Side-chain swaps in a minibinder for a DUF4325 protein

The target is a DUF4325 domain-containing protein from Alphaproteobacteria.

Target sequence: MGNEIMIKMANFSAYPSGREDEDGAFNGTRFRETILRPAIEAAKQNGQVVCVSLENVLSFGSSFLEEAFGGLVRKGIADKKFLKSHLIIDPGKPSYERYKDVIFQYINDAKVA

Starting binder: MITLRAGDVELLVDPEAMREAARRGELNEEENPLRSLYRSDFDPETRERLSRVFSPEDERRFFRRD

All structures and outcomes here are computed predictions, and only experiments could confirm any effect on binding.

Problem: The starting binder is the first reference. How does it respond to A21F in its first helix and L27F in a loop?

Solution: The mutant ranks far worse, with no reliable pose. Ala21 rests against target Leu58, and the backbone of Leu27 hydrogen-bonds to target Tyr15. Either new ring might crowd this patch.

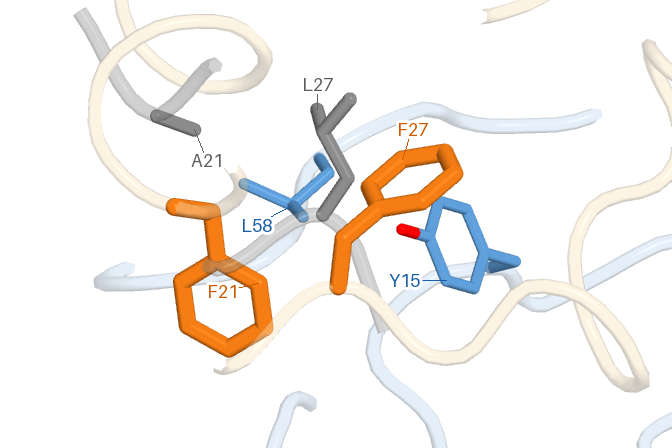
A21F and L27F near target Tyr15 and Leu58, with old side chains gray, new ones orange and target residues blue. Throughout, dashed lines are the polar contacts of just the one model drawn; a bond that most other predictions lack is treated as absent in the text.

Problem: What does L12I do in the binder's second strand?

Solution: It ranks far worse and cannot be placed confidently. Leu12 pairs its backbone with target Phe60 and lays its side chain against Tyr99 and Val102. Isoleucine is equally hydrophobic but branches nearer the backbone, so shape probably matters here.

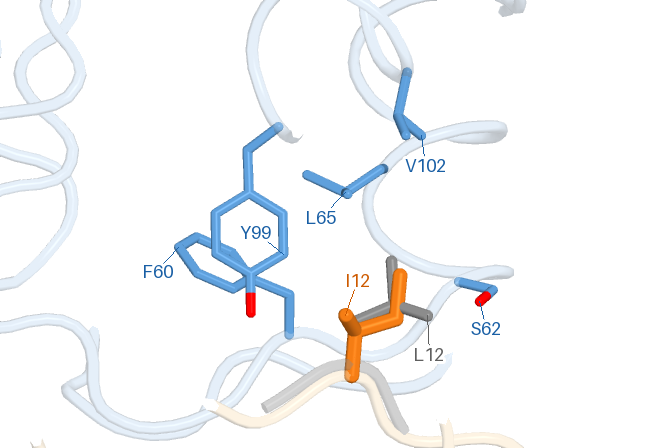
L12I beside target Phe60, Tyr99 and Val102.

Problem: What about L12S with the loop swap N28T?

Solution: This also ranks far worse, leaving the pose uncertain. A small, polar serine would offer target Tyr99 and Val102 little packing. Binder Asn28 only grazes target Tyr15, making position 12 the likelier cause.

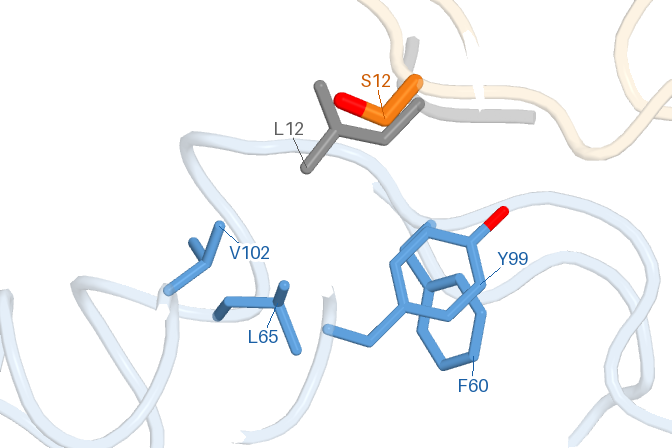
L12S overlaid on the reference pose, near target Phe60, Tyr99 and Val102.

Problem: How does M18G, in the first helix, fare with L27F?

Solution: The pair ranks far worse, and no dependable complex emerges. Glycine removes the side chain with which Met18 meets target Leu58 and may loosen the helix, though Phe27 could also be responsible.

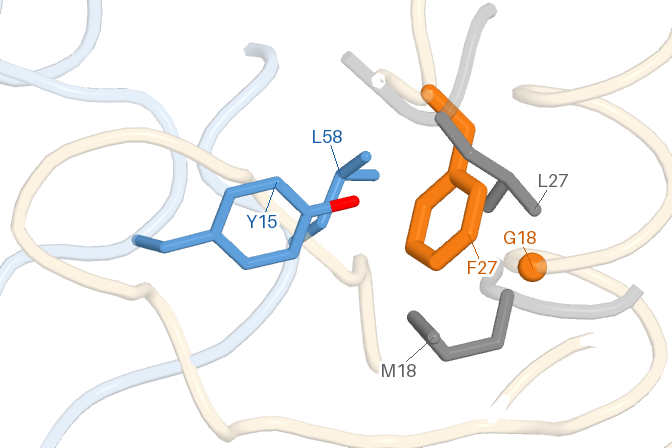
M18G and L27F overlaid on the reference pose, near target Tyr15 and Leu58.

Problem: What follows from A17T in the first helix together with N28A?

Solution: The mutant ranks better and becomes the reference. Thr17 keeps alanine's packing on target Tyr96, and its hydroxyl allows a new hydrogen bond to Lys93. Ala28 settles against target Tyr15 and takes over the backbone hydrogen bond from Leu27, while Leu12 loses target Val102. Either swap could be helping.

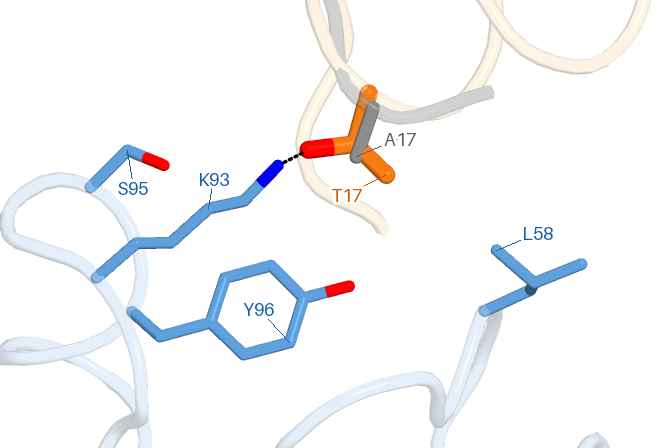
A17T beside target Lys93, Ser95 and Tyr96.

Problem: What is the effect of D14S, just after the second strand?

Solution: It ranks far worse, without a trustworthy pose. Asp14 hydrogen-bonds to target Ser95, packs against Tyr96 and makes a backbone hydrogen bond to Tyr99. Serine is polar too, but may lack the necessary reach or charge.

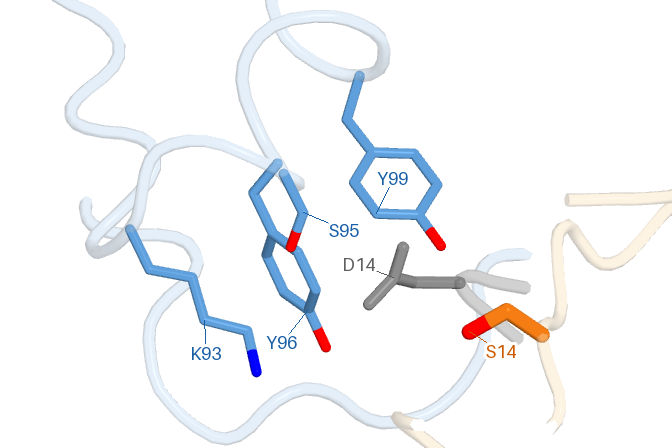
D14S overlaid on the reference pose, near target Ser95, Tyr96 and Tyr99.

Problem: How do the strand swap V13S and the loop swap N32D compare with the reference?

Solution: Together they rank far worse, and the placement is unresolved. Val13 touches target Ser59, and Asn32 lies against target Tyr15. Losing a strand-favoring valine or putting a charge beside the ring could each be costly.

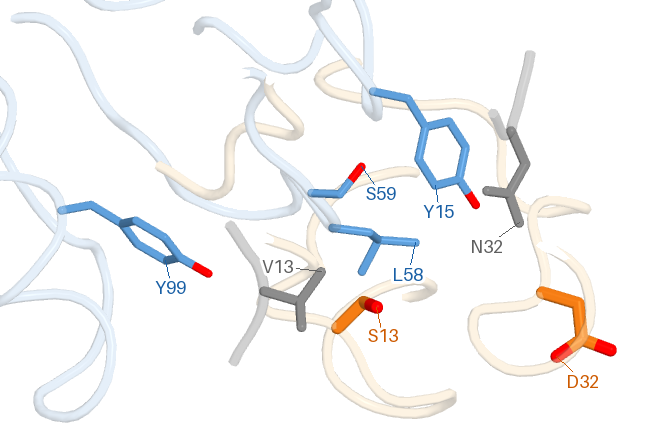
V13S and N32D overlaid on the reference pose, near target Tyr15 and Ser59.

Problem: What happens with L11K in the second strand and E26D in a loop?

Solution: The result ranks far worse, with no convincing docking. Leu11 only brushes target Ser17, Phe60 and Gly61, and Glu26 hardly reaches target Leu58. Such faint contacts do not explain the drop.

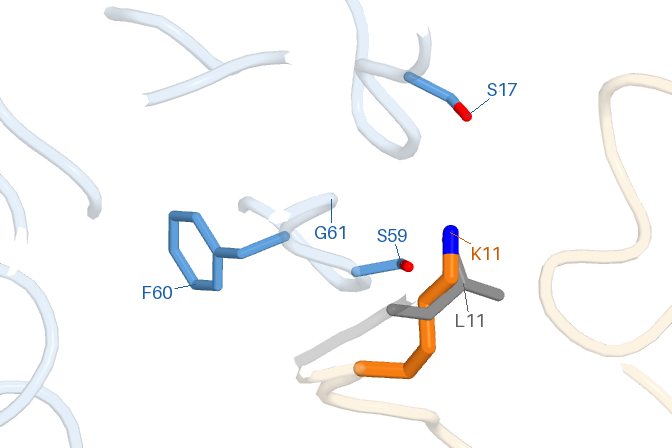
L11K near target Ser17, Phe60 and Gly61.

Problem: Where does D58E, in the binder's third helix, rank?

Solution: It ranks better and is carried forward. Neither acid touches the target consistently, and Met18 loses its packing on target Leu58, so the contacts offer no explanation. Glutamate generally suits helices better than aspartate and may steady the binder.

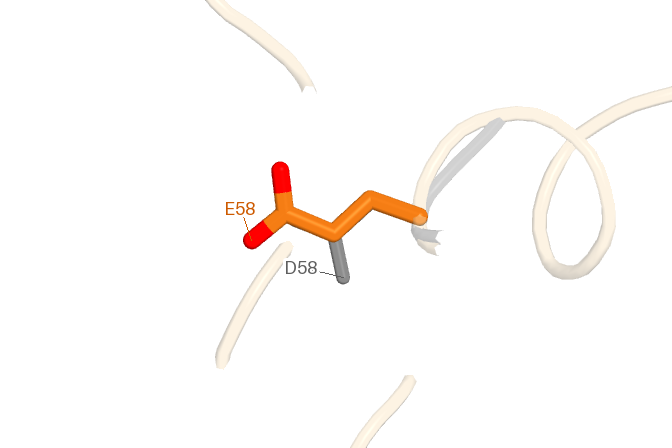
D58E, with no target residue close enough to draw.

Problem: What comes of combining L12A and A28S?

Solution: The combination ranks far worse and finds no clear pose. Alanine probably cannot replace Leu12's packing on target Tyr99. Serine might also disturb the loop where Ala28 packs and hydrogen-bonds with target Tyr15.

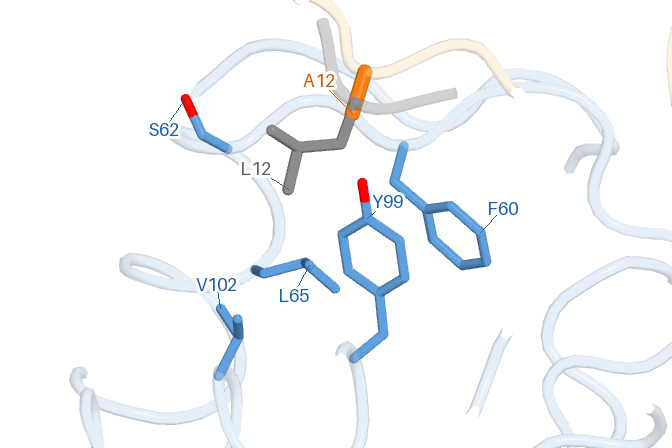
L12A near target Phe60, Tyr99 and Val102.

Problem: How does L12Y perform with the loop swap E31D?

Solution: It ranks about the same, so the reference stays. Tyr12 keeps the pairing with target Phe60 and the packing on Tyr99, adds packing on Phe60, Ser62, Leu65 and Val102, and hydrogen-bonds to Tyr106. Asp31 meets target Phe26 as Glu31 does. There seems to be room for a ring, but the pair brings no net gain.

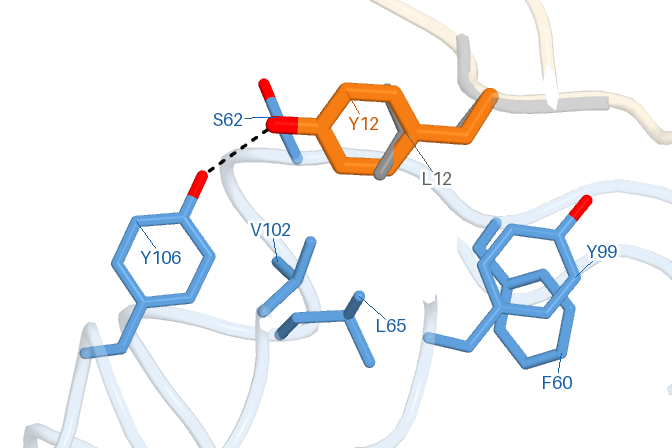
L12Y among target Phe60, Leu65, Tyr99, Val102 and Tyr106.

Problem: What does T17A, a return to the starting residue, do?

Solution: It ranks far worse. Alanine still meets target Tyr96 but loses the hydrogen bond to Lys93, which forms a salt bridge with binder Glu20 instead. Ala28 also loses target Tyr15, whose backbone bond returns to Leu27. This lone swap shows that Thr17 matters, plausibly through its hydroxyl.

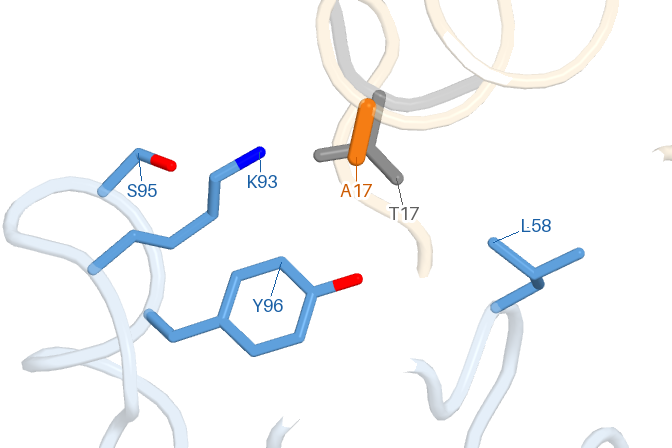
T17A beside target Lys93, Ser95 and Tyr96.

Problem: What if D14K accompanies A28M?

Solution: This mutant ranks far worse, and its pose is doubtful. Lysine reverses the charge where Asp14 bonds to target Ser95, and methionine adds bulk where Ala28 meets target Tyr15. The earlier D14S result makes losing aspartate a likely cause.

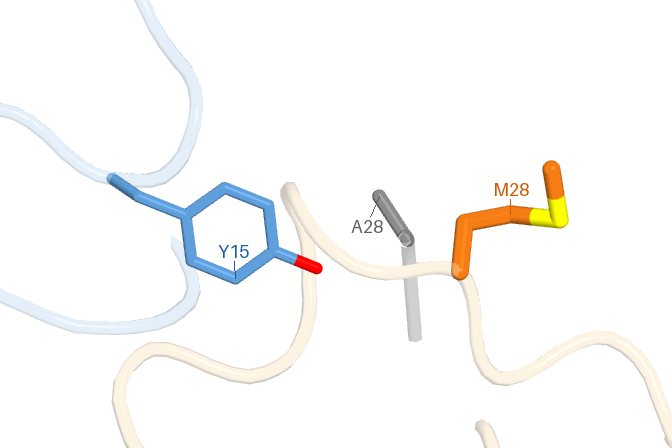
A28M overlaid on the reference pose, near target Tyr15.

Problem: How do L12N and M18F fare together?

Solution: They rank far worse. Asn12 keeps the strand pairing and adds hydrogen bonds with target Phe60, Ser62 and Tyr99, while Phe18 packs against target Tyr15 and Leu58. However, binder Met1 loses target Val102, and Ala28 loses its bond to Tyr15. New hydrogen bonds may not repay the cost of burying an amide among largely hydrophobic neighbors.

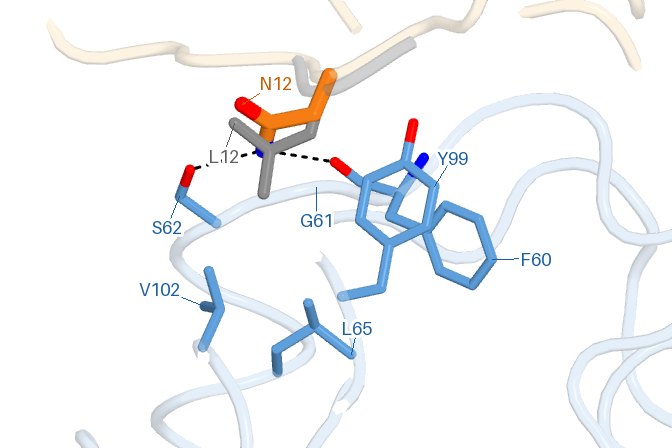
L12N among target Phe60, Ser62 and Tyr99.

Problem: What is the outcome of two loop swaps, E26P and Y38R?

Solution: The mutant ranks better and is the new reference. Neither new residue keeps a lasting target contact, but Met18 and Leu27 now pack against target Leu58, and Leu34 against Ser59, while Ala28 gives up its hold on Tyr15. Proline may stiffen the loop favorably, although Arg38 could equally contribute.

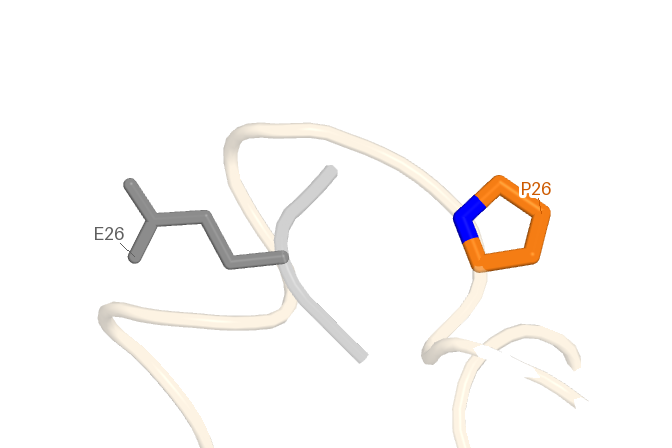
E26P with the old binder overlaid on the new pose and no target residue close enough to draw.

Problem: What does D14L change?

Solution: It ranks far worse. Leucine packs against target Ser95, Tyr96 and Tyr99, but both of Asp14's hydrogen bonds disappear. Thr17 also loses target Lys93, and Met18 and Leu27 leave Leu58. A new bond from binder Glu16 to Ser95 does not make up the difference, suggesting that this site wants aspartate's short, charged side chain.

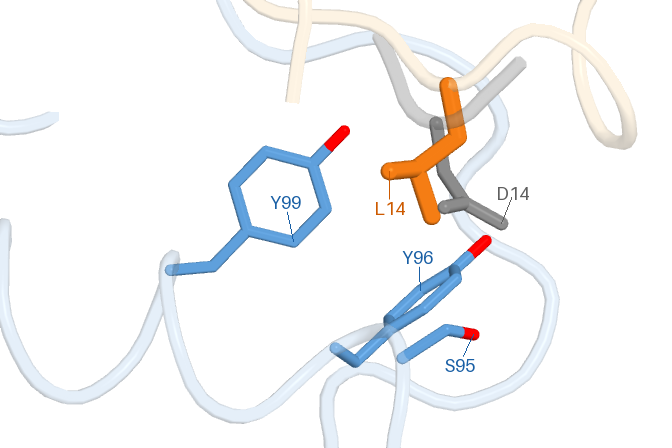
D14L beside target Ser95, Tyr96 and Tyr99.

Problem: How does the binder take the loop swaps L27P and N32Q?

Solution: The pair ranks far worse. Gln32 adds a hydrogen bond to target Tyr15, but Pro27 lacks leucine's contact with target Leu58, and Met18 and Ala21 lose that residue too. Uncovering this hydrophobic spot probably outweighs the new bond.

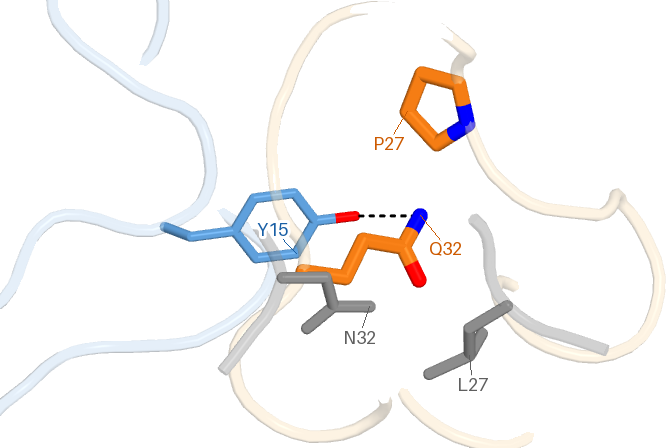
L27P and N32Q near target Tyr15, with the old binder overlaid on the new pose.

Problem: What results from L12M with A28I?

Solution: It ranks far worse. Met12 keeps the strand pairing and Tyr99 contact and also reaches target Phe60, Ser62, Leu65 and Val102. Ile28 makes no stable contact, Met18 and Leu27 lose target Leu58, and Leu34 loses Ser59. The loop appears to shift, though either swap could be the cause.

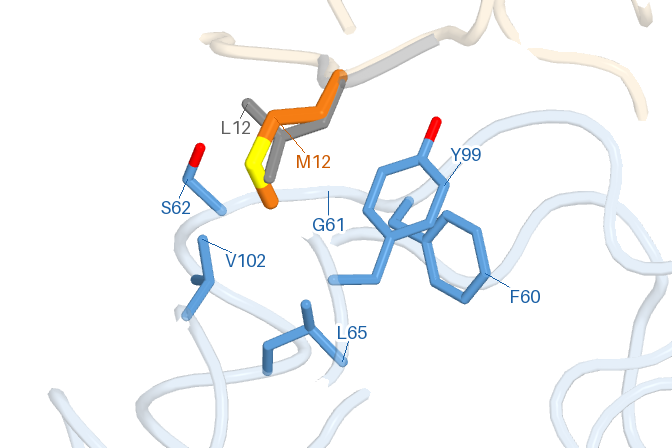
L12M among target Phe60, Leu65, Tyr99 and Val102.

The best design carries A17T, E26P, N28A, Y38R and D58E. It ranks far better than the start, and its interface is predicted with confidence.

Final binder: MITLRAGDVELLVDPETMREAARRGPLAEEENPLRSLRRSDFDPETRERLSRVFSPEEERRFFRRD

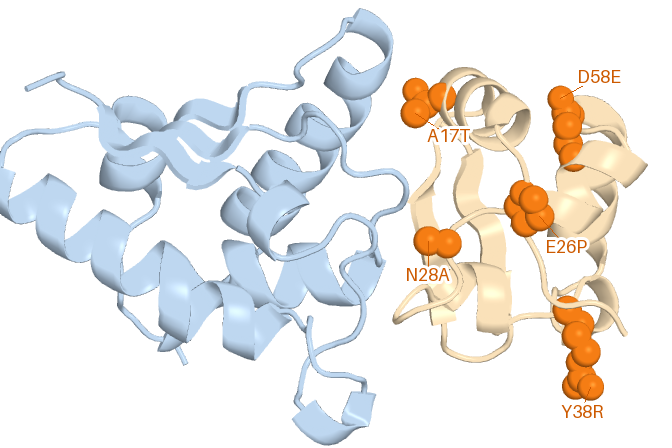
The final complex, with the target pale blue, the binder pale orange and side chains that differ from the start as orange spheres.

For this target, the predictions favor a binder strand that pairs through Glu10 and Leu12 with target Ser62 and Phe60, with Val13 against Ser59 and Met1 against Arg98, Tyr99 and Val102. Binder position 12 suits leucine, while tyrosine breaks even alongside E31D. The clearest polar preferences are aspartate at 14, bonding to target Ser95, and threonine at 17, bonding to target Lys93.

The favored design also covers target Leu58 with Thr17 and the nonpolar Met18, Ala21 and Leu27. Its loop sets Glu31 against target Phe26, Asn32 and Pro33 against Tyr15, and Leu34 against Ser59. It keeps Glu58 and the Pro26 and Arg38 pair, which seem to act indirectly.

The predictions argue against isoleucine at binder position 12, serine or leucine at 14, and alanine at 17. Less certainly, since they appear only in pairs, they disfavor small or polar residues such as alanine, serine and asparagine at 12, lysine at 14, phenylalanine or proline at 27, and bulk at 28. Extra contacts alone are a poor guide, especially when the packing around target Leu58 is lost.